# Fitting a nanobody to 4-carboxymuconolactone decarboxylase

How does a binder grip a surface where acids, arginines and oily side chains lie close together? This largely helical site on 4-carboxymuconolactone decarboxylase from Bacillaceae poses that problem. All structures and binding outcomes here come from computer prediction, not from experiment.

Target sequence: MTQKDERYKKGMEVLGKLTDETNLNLLKRFNDINSDFEDMMISFGYGEIWTRDQLDLKQRALITLSSLITQGAFDALRFHVRAALHAGLEPKEIVEVVIHCAAYAGFPKSVTAFPIVMEIFEEEGIKLEGNNE

Starting nanobody: QVQLVESGGGLVQPGGSLRLSCAASGFILIDYDQYWVRQAPGKGPEWLSHMYGSEGSTKYTDSVKGRFTISRDNAKNTLYLQMNSLKPDDTAVYYCVAIRDLPFYLKYWGQGTQVTVSS

Computed backbone of the complex, before any changes:
């Protein structure tokens, strides 16, 4: 049994905590992206990095959101906002990441990120309360 | 060609029922998460119901829970919304929406179908 098979299995387990079965099944069948690239992403990204135990799933989700906002990787941000909810982050915590990034990545990045976050919340049926949130 | 086409809207009296259909073409519906969304005049969009693609579990907003039922016929690649006990407040354009996150985000909207509940 190869280390590659073990990493892929662990990567799929982590992804199962971050998204639903619909997205996992489509990922396995997607014809527009090279299957070797997807195998490497699952095995290395999720199987080796996300499985490290010095940070938990929620902490890794926070870091991921901050990094993507800073990079301006907003397509990837859409997946990772929903993944952060799956990982157990509260909507208020996700909003706080966007606010925090204004200080360190700049207001334009956070201004672009906010409508993306709100769109995903809307899709998930999440409504934010006013000042008390 | 990717397309979502709603049908089944119309005029109905309060207390009546309608069944909306959403036929998907150019993609397999169960590969996406599916939603019904409505927009009433002067209001923002209201996301009413969600069906998860492959597993088929469902969620509803409180305003329609118990009155509306989302369902799907996989063989016909068609999503449905059964609307019972209709109220004037249900008057809106109804859209079906299909969303996926992986490998990258895609969101498809139908053209909408008008539902009018007049007292």
């Amino acid at each position: 049994m190869t280390q590659k098979d073990e990493r892929y299995k662990k990567g799929m387990e982590v992804l199962g905590k971050l998204t639903d079965e619909t997205n996992l099944n489509l990922l396995k069948r997607f014809n527009d992206i090279n299957s070797d690239f997807e195998d490497m992403m699952i095995s290395f990204g999720y199987g080796e990095i996300w499985t490290r135990d010095q940070l938990d799933l929620k902490q890794r989700a926070l870091i991921t959101l901050s990094s993507l906002i800073t990079q301006g990787a907003f397509d990837a941000l859409r997946f990772h906002v929903r993944a952060a909810l799956h990982a157990g982050l509260e909507p208020k915590e996700i909003v706080e990441v966007v606010i925090h990034c204004a200080a360190y990545a700049g207001f334009p990045k956070s201004v672009t990120a906010f409508p993306i976050v709100m769109e995903i919340f809307e899709e998930e049926g999440i409504k934010l309360e006013g000042n008390n949130e | 060609q990717v397309q979502l086409v709603e049908s089944g809207g119309g005029l109905v009296q309060p207390g009546g029922s309608l069944r909306l259909s959403c036929a998907a073409s150019g993609f397999i519906l169960i590969d996406y998460d599916q939603y019904w969304v409505r927009q009433a005049p002067g209001k923002g969009p209201e996301w009413l119901s969600h069906m998860y693609g492959s597993e088929g579990s469902t969620k509803y907003t409180d305003s329609v829970k118990g009155r509306f039922t989302i369902s799907r016929d996989n063989a016909k690649n068609t999503l449905y919304l059964q609307m019972n006990s209709l109220k004037p407040d249900d008057t809106a354009v109804y859209y079906c929406v299909a969303i996926r996150d992986l490998p990258f985000y895609l969101k498809y909207w139908g053209q909408g179908t008008q539902v009018t509940v007049s007292s």

Numbering is sequential along each chain, not by an antibody scheme. Residues belong to the nanobody, whose binding loops are CDR1 to CDR3, unless marked as the target's. Each round mutates the best design so far, the parent, which is replaced only when predicted binding is stronger.

## CDR3 and its neighbouring loops

Q: In round 1, what do Asp31Gln, Leu102Trp and Tyr105Glu do?

A: Predicted binding is much weaker, with no reliable pose. In the parent, CDR1's Asp31 forms a salt bridge with target Arg29, while in CDR3 Leu102 rests against target Phe79 and Tyr105 hydrogen-bonds to target Glu123. Glu105 may repel that acid, though no mutation is isolated.

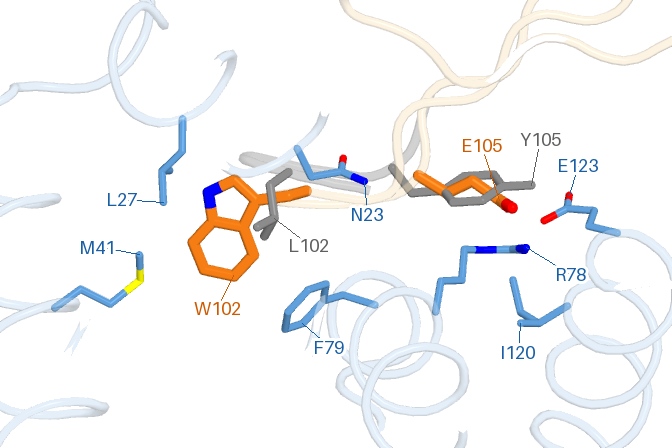
Leu102Trp and Tyr105Glu on the parent's pose, with old side chains gray, new ones orange, and target residues including Phe79 and Glu123 blue. In every panel, a dashed line is a polar contact in that particular model; the description keeps to bonds found in a majority of the models.

Q: How does round 2 fare with Asp31Ser, Ile99Lys and Phe104Met?

A: It gives far weaker predicted binding. Serine cannot keep the salt bridge, Ile99 normally leans on target Glu123, and Phe104 has no steady partner. Lysine beside an acid looks attractive, but without a trustworthy pose the cause stays unclear.

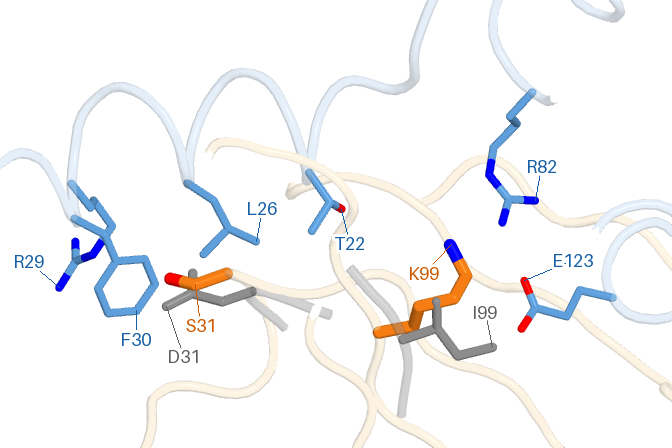
Asp31Ser and Ile99Lys with target Leu26, Arg29 and Glu123.

Q: What follows from Asp33Leu, Ser54His and Leu102Trp in round 3?

A: Predicted binding is about the same, so the parent stays. Leu33 removes an acid near target Asp20 and touches target Arg82, while CDR2's His54 hydrogen-bonds to target Arg29. Trp102 reaches target Leu27 and Met41 but loses the backbone hydrogen bond to target Asn23. Gains and losses may cancel.

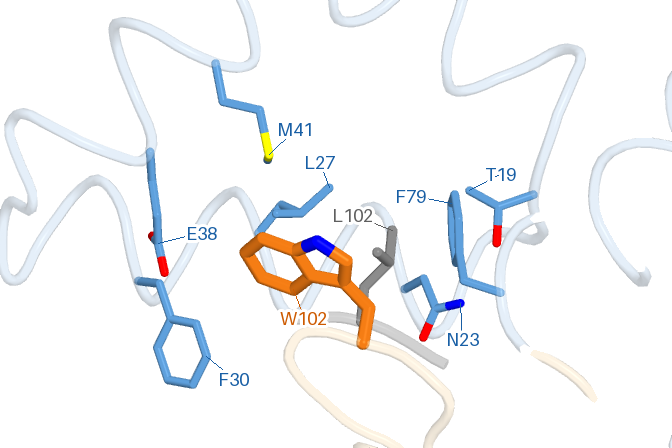
Leu102Trp with target Asn23, Leu27, Met41 and Phe79.

Q: Round 4 pairs Arg100Met with Tyr105Arg. What happens?

A: Predicted binding is much weaker, and placement is uncertain. The parent's Arg100 lies against target Leu26, and Tyr105 against target Arg78. Trading that ring for arginine could put two positive charges together.

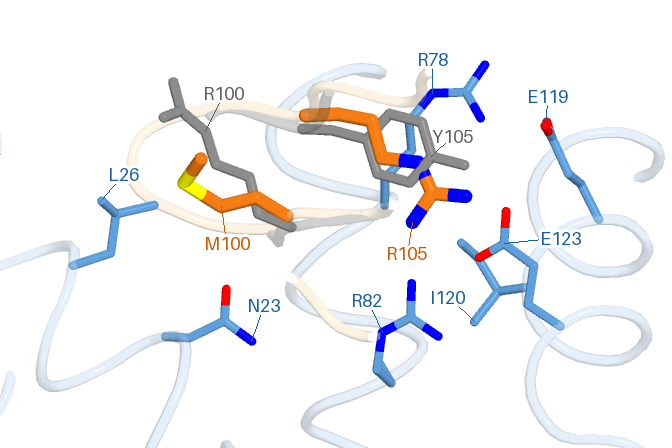
Arg100Met and Tyr105Arg on the parent's pose, with target Leu26, Arg78 and Glu123.

Q: What about Tyr35Asn, Glu55Val and Asp101Thr in round 5?

A: The result is far weaker predicted binding, without a settled pose. Tyr35 only grazes the target, and Glu55 sits near target Glu21. Asp101 forms a salt bridge with target Arg82, so losing its charge is a plausible cost.

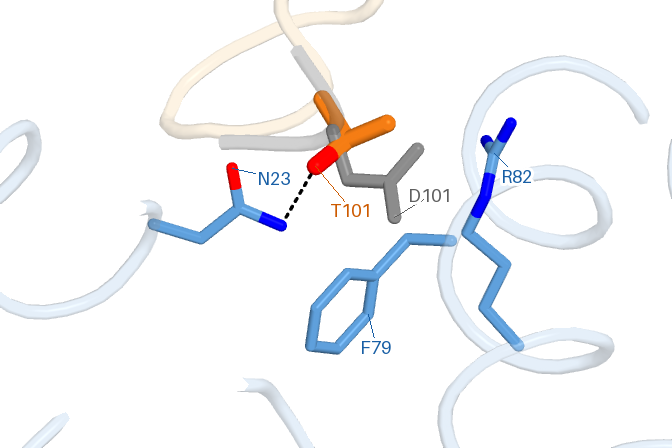
Asp101Thr with target Asn23, Phe79 and Arg82.

Q: Where do Tyr52Asn, Ile99Lys and Pro103Met lead in round 6?

A: They lead to much weaker predicted binding. The original residues touch target Asp20, Glu123 and Phe30, respectively, and the new contacts cannot be assigned. Removing proline may loosen CDR3.

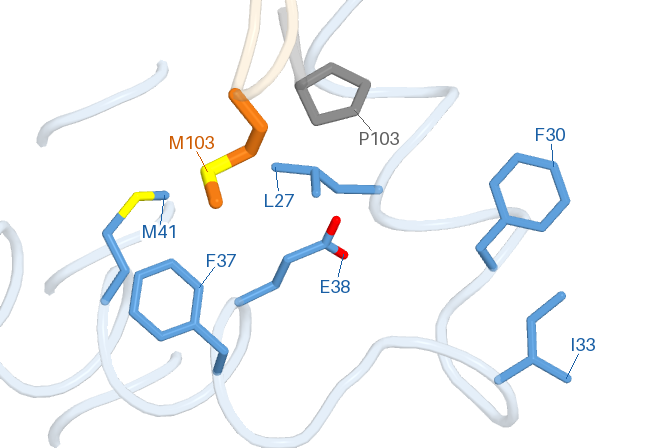
Pro103Met with target Leu27, Phe30 and Met41.

Q: Round 7 brings Asp31Asn, Tyr35Leu and Phe104Leu. With what effect?

A: Predicted binding is far weaker, and no dependable complex emerges. Asparagine lacks the charge that pairs with target Arg29. Both lost rings have little target contact, so the contacts hardly explain so large a drop.

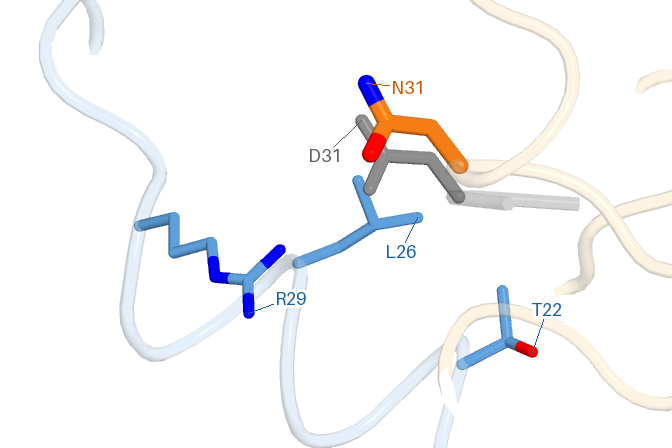
Asp31Asn with target Thr22, Leu26 and Arg29.

Q: How do Tyr52Ser, Asp101His and Pro103His perform in round 8?

A: Together they make predicted binding much weaker, leaving the pose unresolved. They remove the ring beside target Asp20, the acid paired with target Arg82 and the proline against target Phe30. Any of these could contribute.

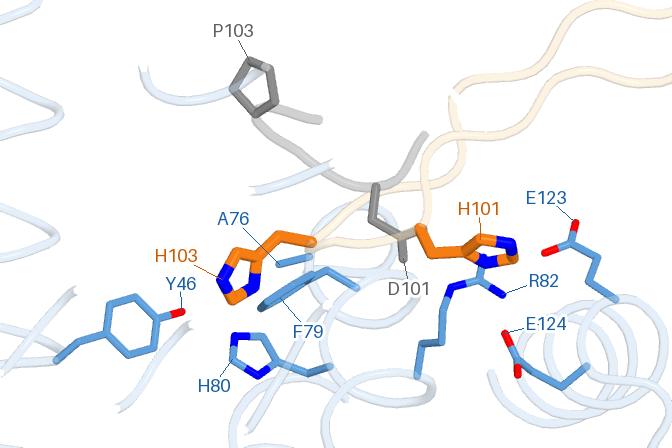
Asp101His and Pro103His on the parent's pose, with target Phe79 and Arg82.

## Around target Asp20 to Asn23

Q: What comes of Asp33Asn, Gln34Ser and Ser54Ile in round 9?

A: Predicted binding is stronger, and all three enter the parent. Where Asp33 faces a like charge, neutral Asn33 hydrogen-bonds to target Asp20 and Thr22. Ile54 turns serine's glancing contact into packing against target Glu21, Thr22 and Asn25, with a backbone hydrogen bond to that threonine. Neither residue at 34 makes steady contact. Less repulsion and closer packing probably share the credit.

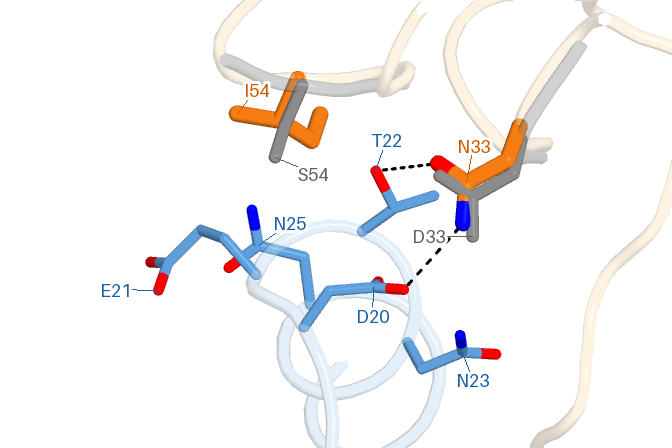
Asp33Asn and Ser54Ile with target Asp20, Glu21, Thr22 and Asn25.

Q: Round 10 combines Tyr32Arg, Glu55Asp and Leu102Tyr. How does it compare?

A: Predicted binding is much weaker, with no clear docking. Tyr32 and Glu55 merely brush the target, whereas Leu102 fits against target Asn23 and Phe79. Tryptophan is tolerated there in round 3, so tyrosine's hydroxyl is a likelier problem than its size.

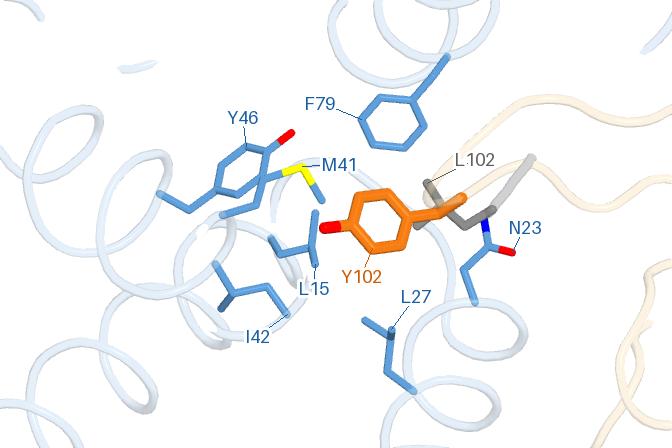
Leu102Tyr with target Asn23, Leu27 and Phe79.

Q: What do Ile28Thr and Leu106Lys do in round 11?

A: They leave predicted binding essentially unchanged and are not kept. Neither loop position has steady target contact before or after. Elsewhere, Tyr105 gains a hydrogen bond to target Glu119, and Ile54 loses its packing against target Glu21.

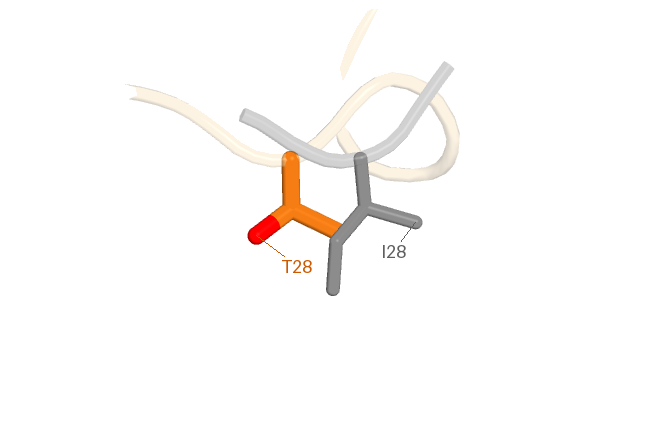
Ile28Thr, with no target residue near enough to draw.

Q: And Gly53Ser with Leu102Asp in round 12?

A: This pair has far weaker predicted binding and no convincing pose. Gly53 hydrogen-bonds through its backbone to target Thr22, where a side chain might crowd the fit. Asp102 would put a charge beside oily target Phe79.

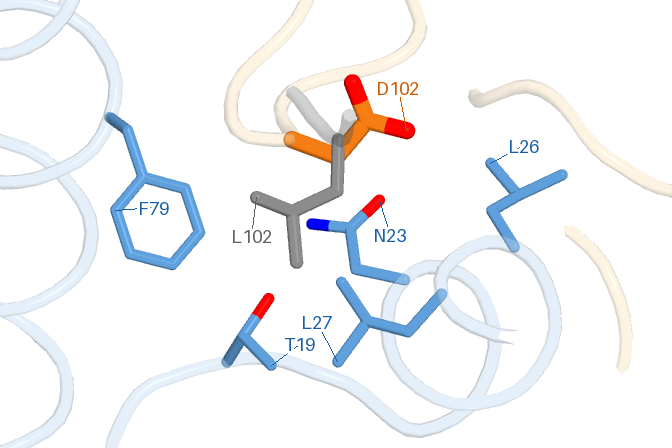
Leu102Asp with target Asn23, Leu27 and Phe79.

Q: How does round 13 turn out with Asp31Gln and Tyr52Lys?

A: Predicted binding is stronger, and both carry forward. Gln31 still touches target Leu26 but loses the salt bridge to target Arg29. Lys52 replaces tyrosine's packing against target Asp20 with a salt bridge. Glu55 gains hydrogen bonds to target Thr22 and the backbone of target Glu21, despite nearing target Asp20. These gains apparently outweigh the costs.

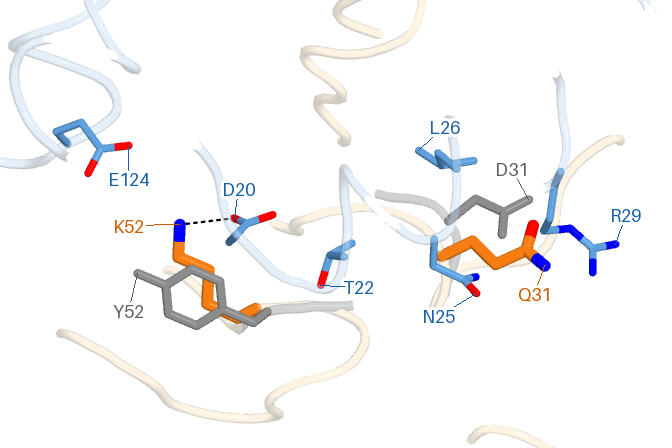
Asp31Gln and Tyr52Lys with target Asp20, Leu26 and Arg29.

## Target Arg29 to Ile33 and the Glu123 flank

Q: What is the effect of Tyr35His, Ile54Tyr and Pro103Arg in round 14?

A: Predicted binding becomes much weaker, and the arrangement is uncertain. In the parent, Tyr35 meets target Glu123, Ile54 meets target Glu21 and Thr22, and Pro103 meets target Phe30. A flexible, charged arginine may suit that last spot poorly.

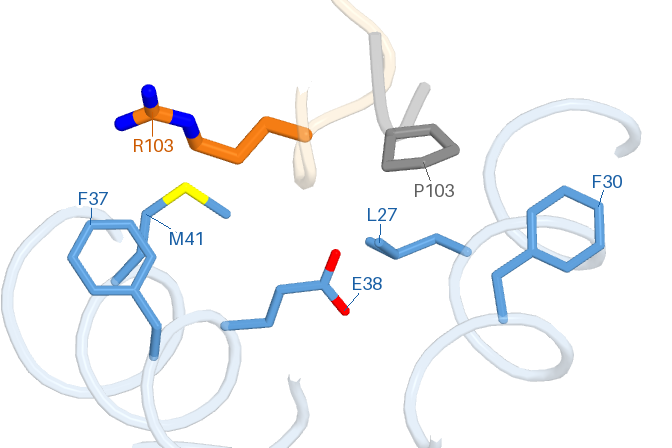
Pro103Arg with target Leu27, Phe30 and Glu38.

Q: Round 15 introduces Ile28Thr, Gln31Asp and Phe104Tyr. What results?

A: Stronger predicted binding makes this the new parent. Asp31 restores the salt bridge to target Arg29, and Tyr104 settles against target Asp32 and Ile33, where phenylalanine has no steady contact. Both plausibly help, although Pro103 leaves target Phe30 and Asp101 loses packing against target Asn23. Position 28 still lacks a steady partner.

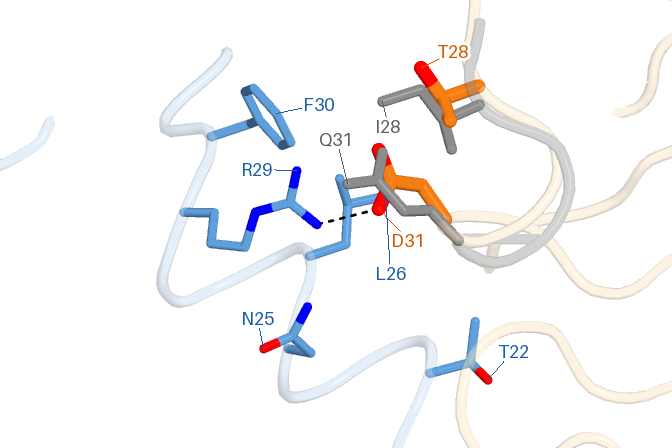
Gln31Asp and Ile28Thr with target Leu26, Arg29 and Phe30.

Q: What happens with Tyr35Asp, Ile99Pro and Asp101Leu in round 16?

A: Predicted binding is far weaker, with no credible placement. Tyr35 and Ile99 both contact target Glu123. Aspartate could repel it, proline could distort CDR3, and Leu101 cannot form the salt bridge to target Arg82.

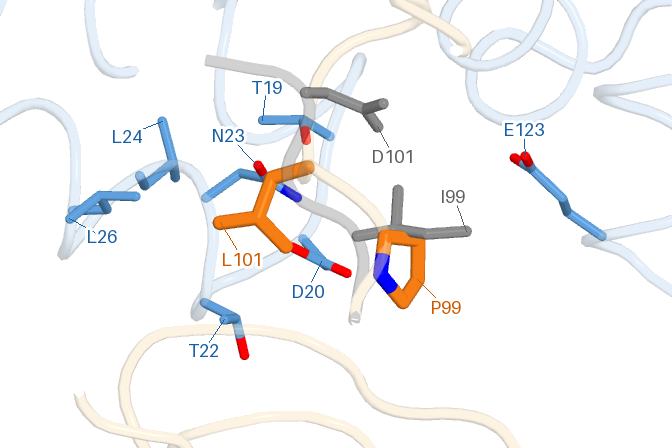
Asp101Leu and Ile99Pro on the parent's pose, with target Asn23, Leu26 and Glu123.

Q: How do Gly53Ile, Tyr104Arg and Tyr105Leu fare in round 17?

A: They give much weaker predicted binding and an undetermined pose. Ile53 may crowd target Thr22, Arg104 removes the ring against target Asp32 and Ile33, and leucine cannot supply Tyr105's hydrogen bond to target Glu123. Their separate effects are unknown.

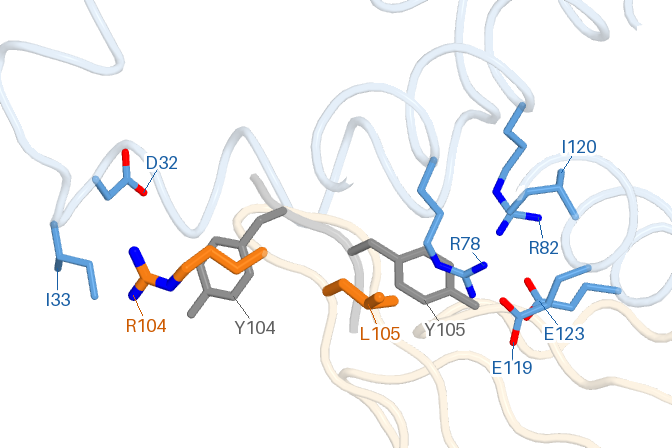
Tyr104Arg and Tyr105Leu with target Asp32, Ile33, Arg78 and Glu123.

## The whole interface

The best design comes from round 15 and carries Ile28Thr, Asp33Asn, Gln34Ser, Tyr52Lys, Ser54Ile and Phe104Tyr. Its predicted binding is much stronger than the starting nanobody's, with moderate confidence in the modelled interface.

Final sequence: QVQLVESGGGLVQPGGSLRLSCAASGFTLIDYNSYWVRQAPGKGPEWLSHMKGIEGSTKYTDSVKGRFTISRDNAKNTLYLQMNSLKPDDTAVYYCVAIRDLPYYLKYWGQGTQVTVSS

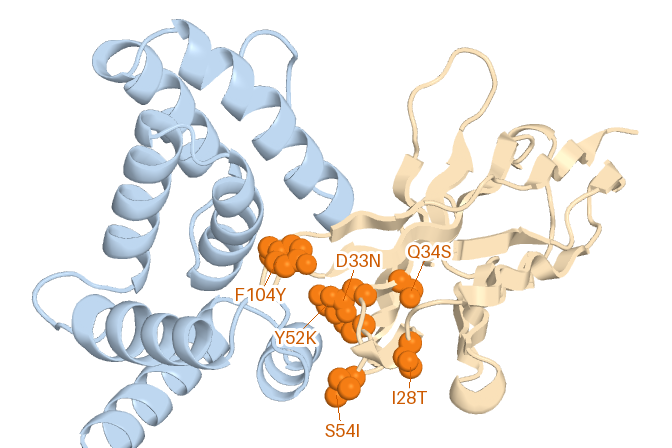
The final complex, with the target pale blue, the nanobody pale orange and side chains that differ from the start as orange spheres.

Around target Asp20 to Thr22, the predictions favor a neutral hydrogen-bonding residue at 33, a positive charge at 52, glycine at 53 and a branched hydrophobe at 54. They favor acids at 31 and 101, facing target Arg29 and Arg82, although losing the first can be offset. In CDR3 they favor a nonpolar residue at 102 against target Phe79, Pro103, and Tyr104 against target Asp32 and Ile33. Tyr35, framework Trp47, Ile99, Tyr105 and Lys107 surround target Glu123 with packing, hydrogen bonding and opposite charge.

The predictions argue against removing Asp101, putting polar groups at 102, or replacing Tyr35, Gly53, Ile99, Pro103 or Tyr105. Because every round changes more than one residue, these preferences remain inferences from combinations.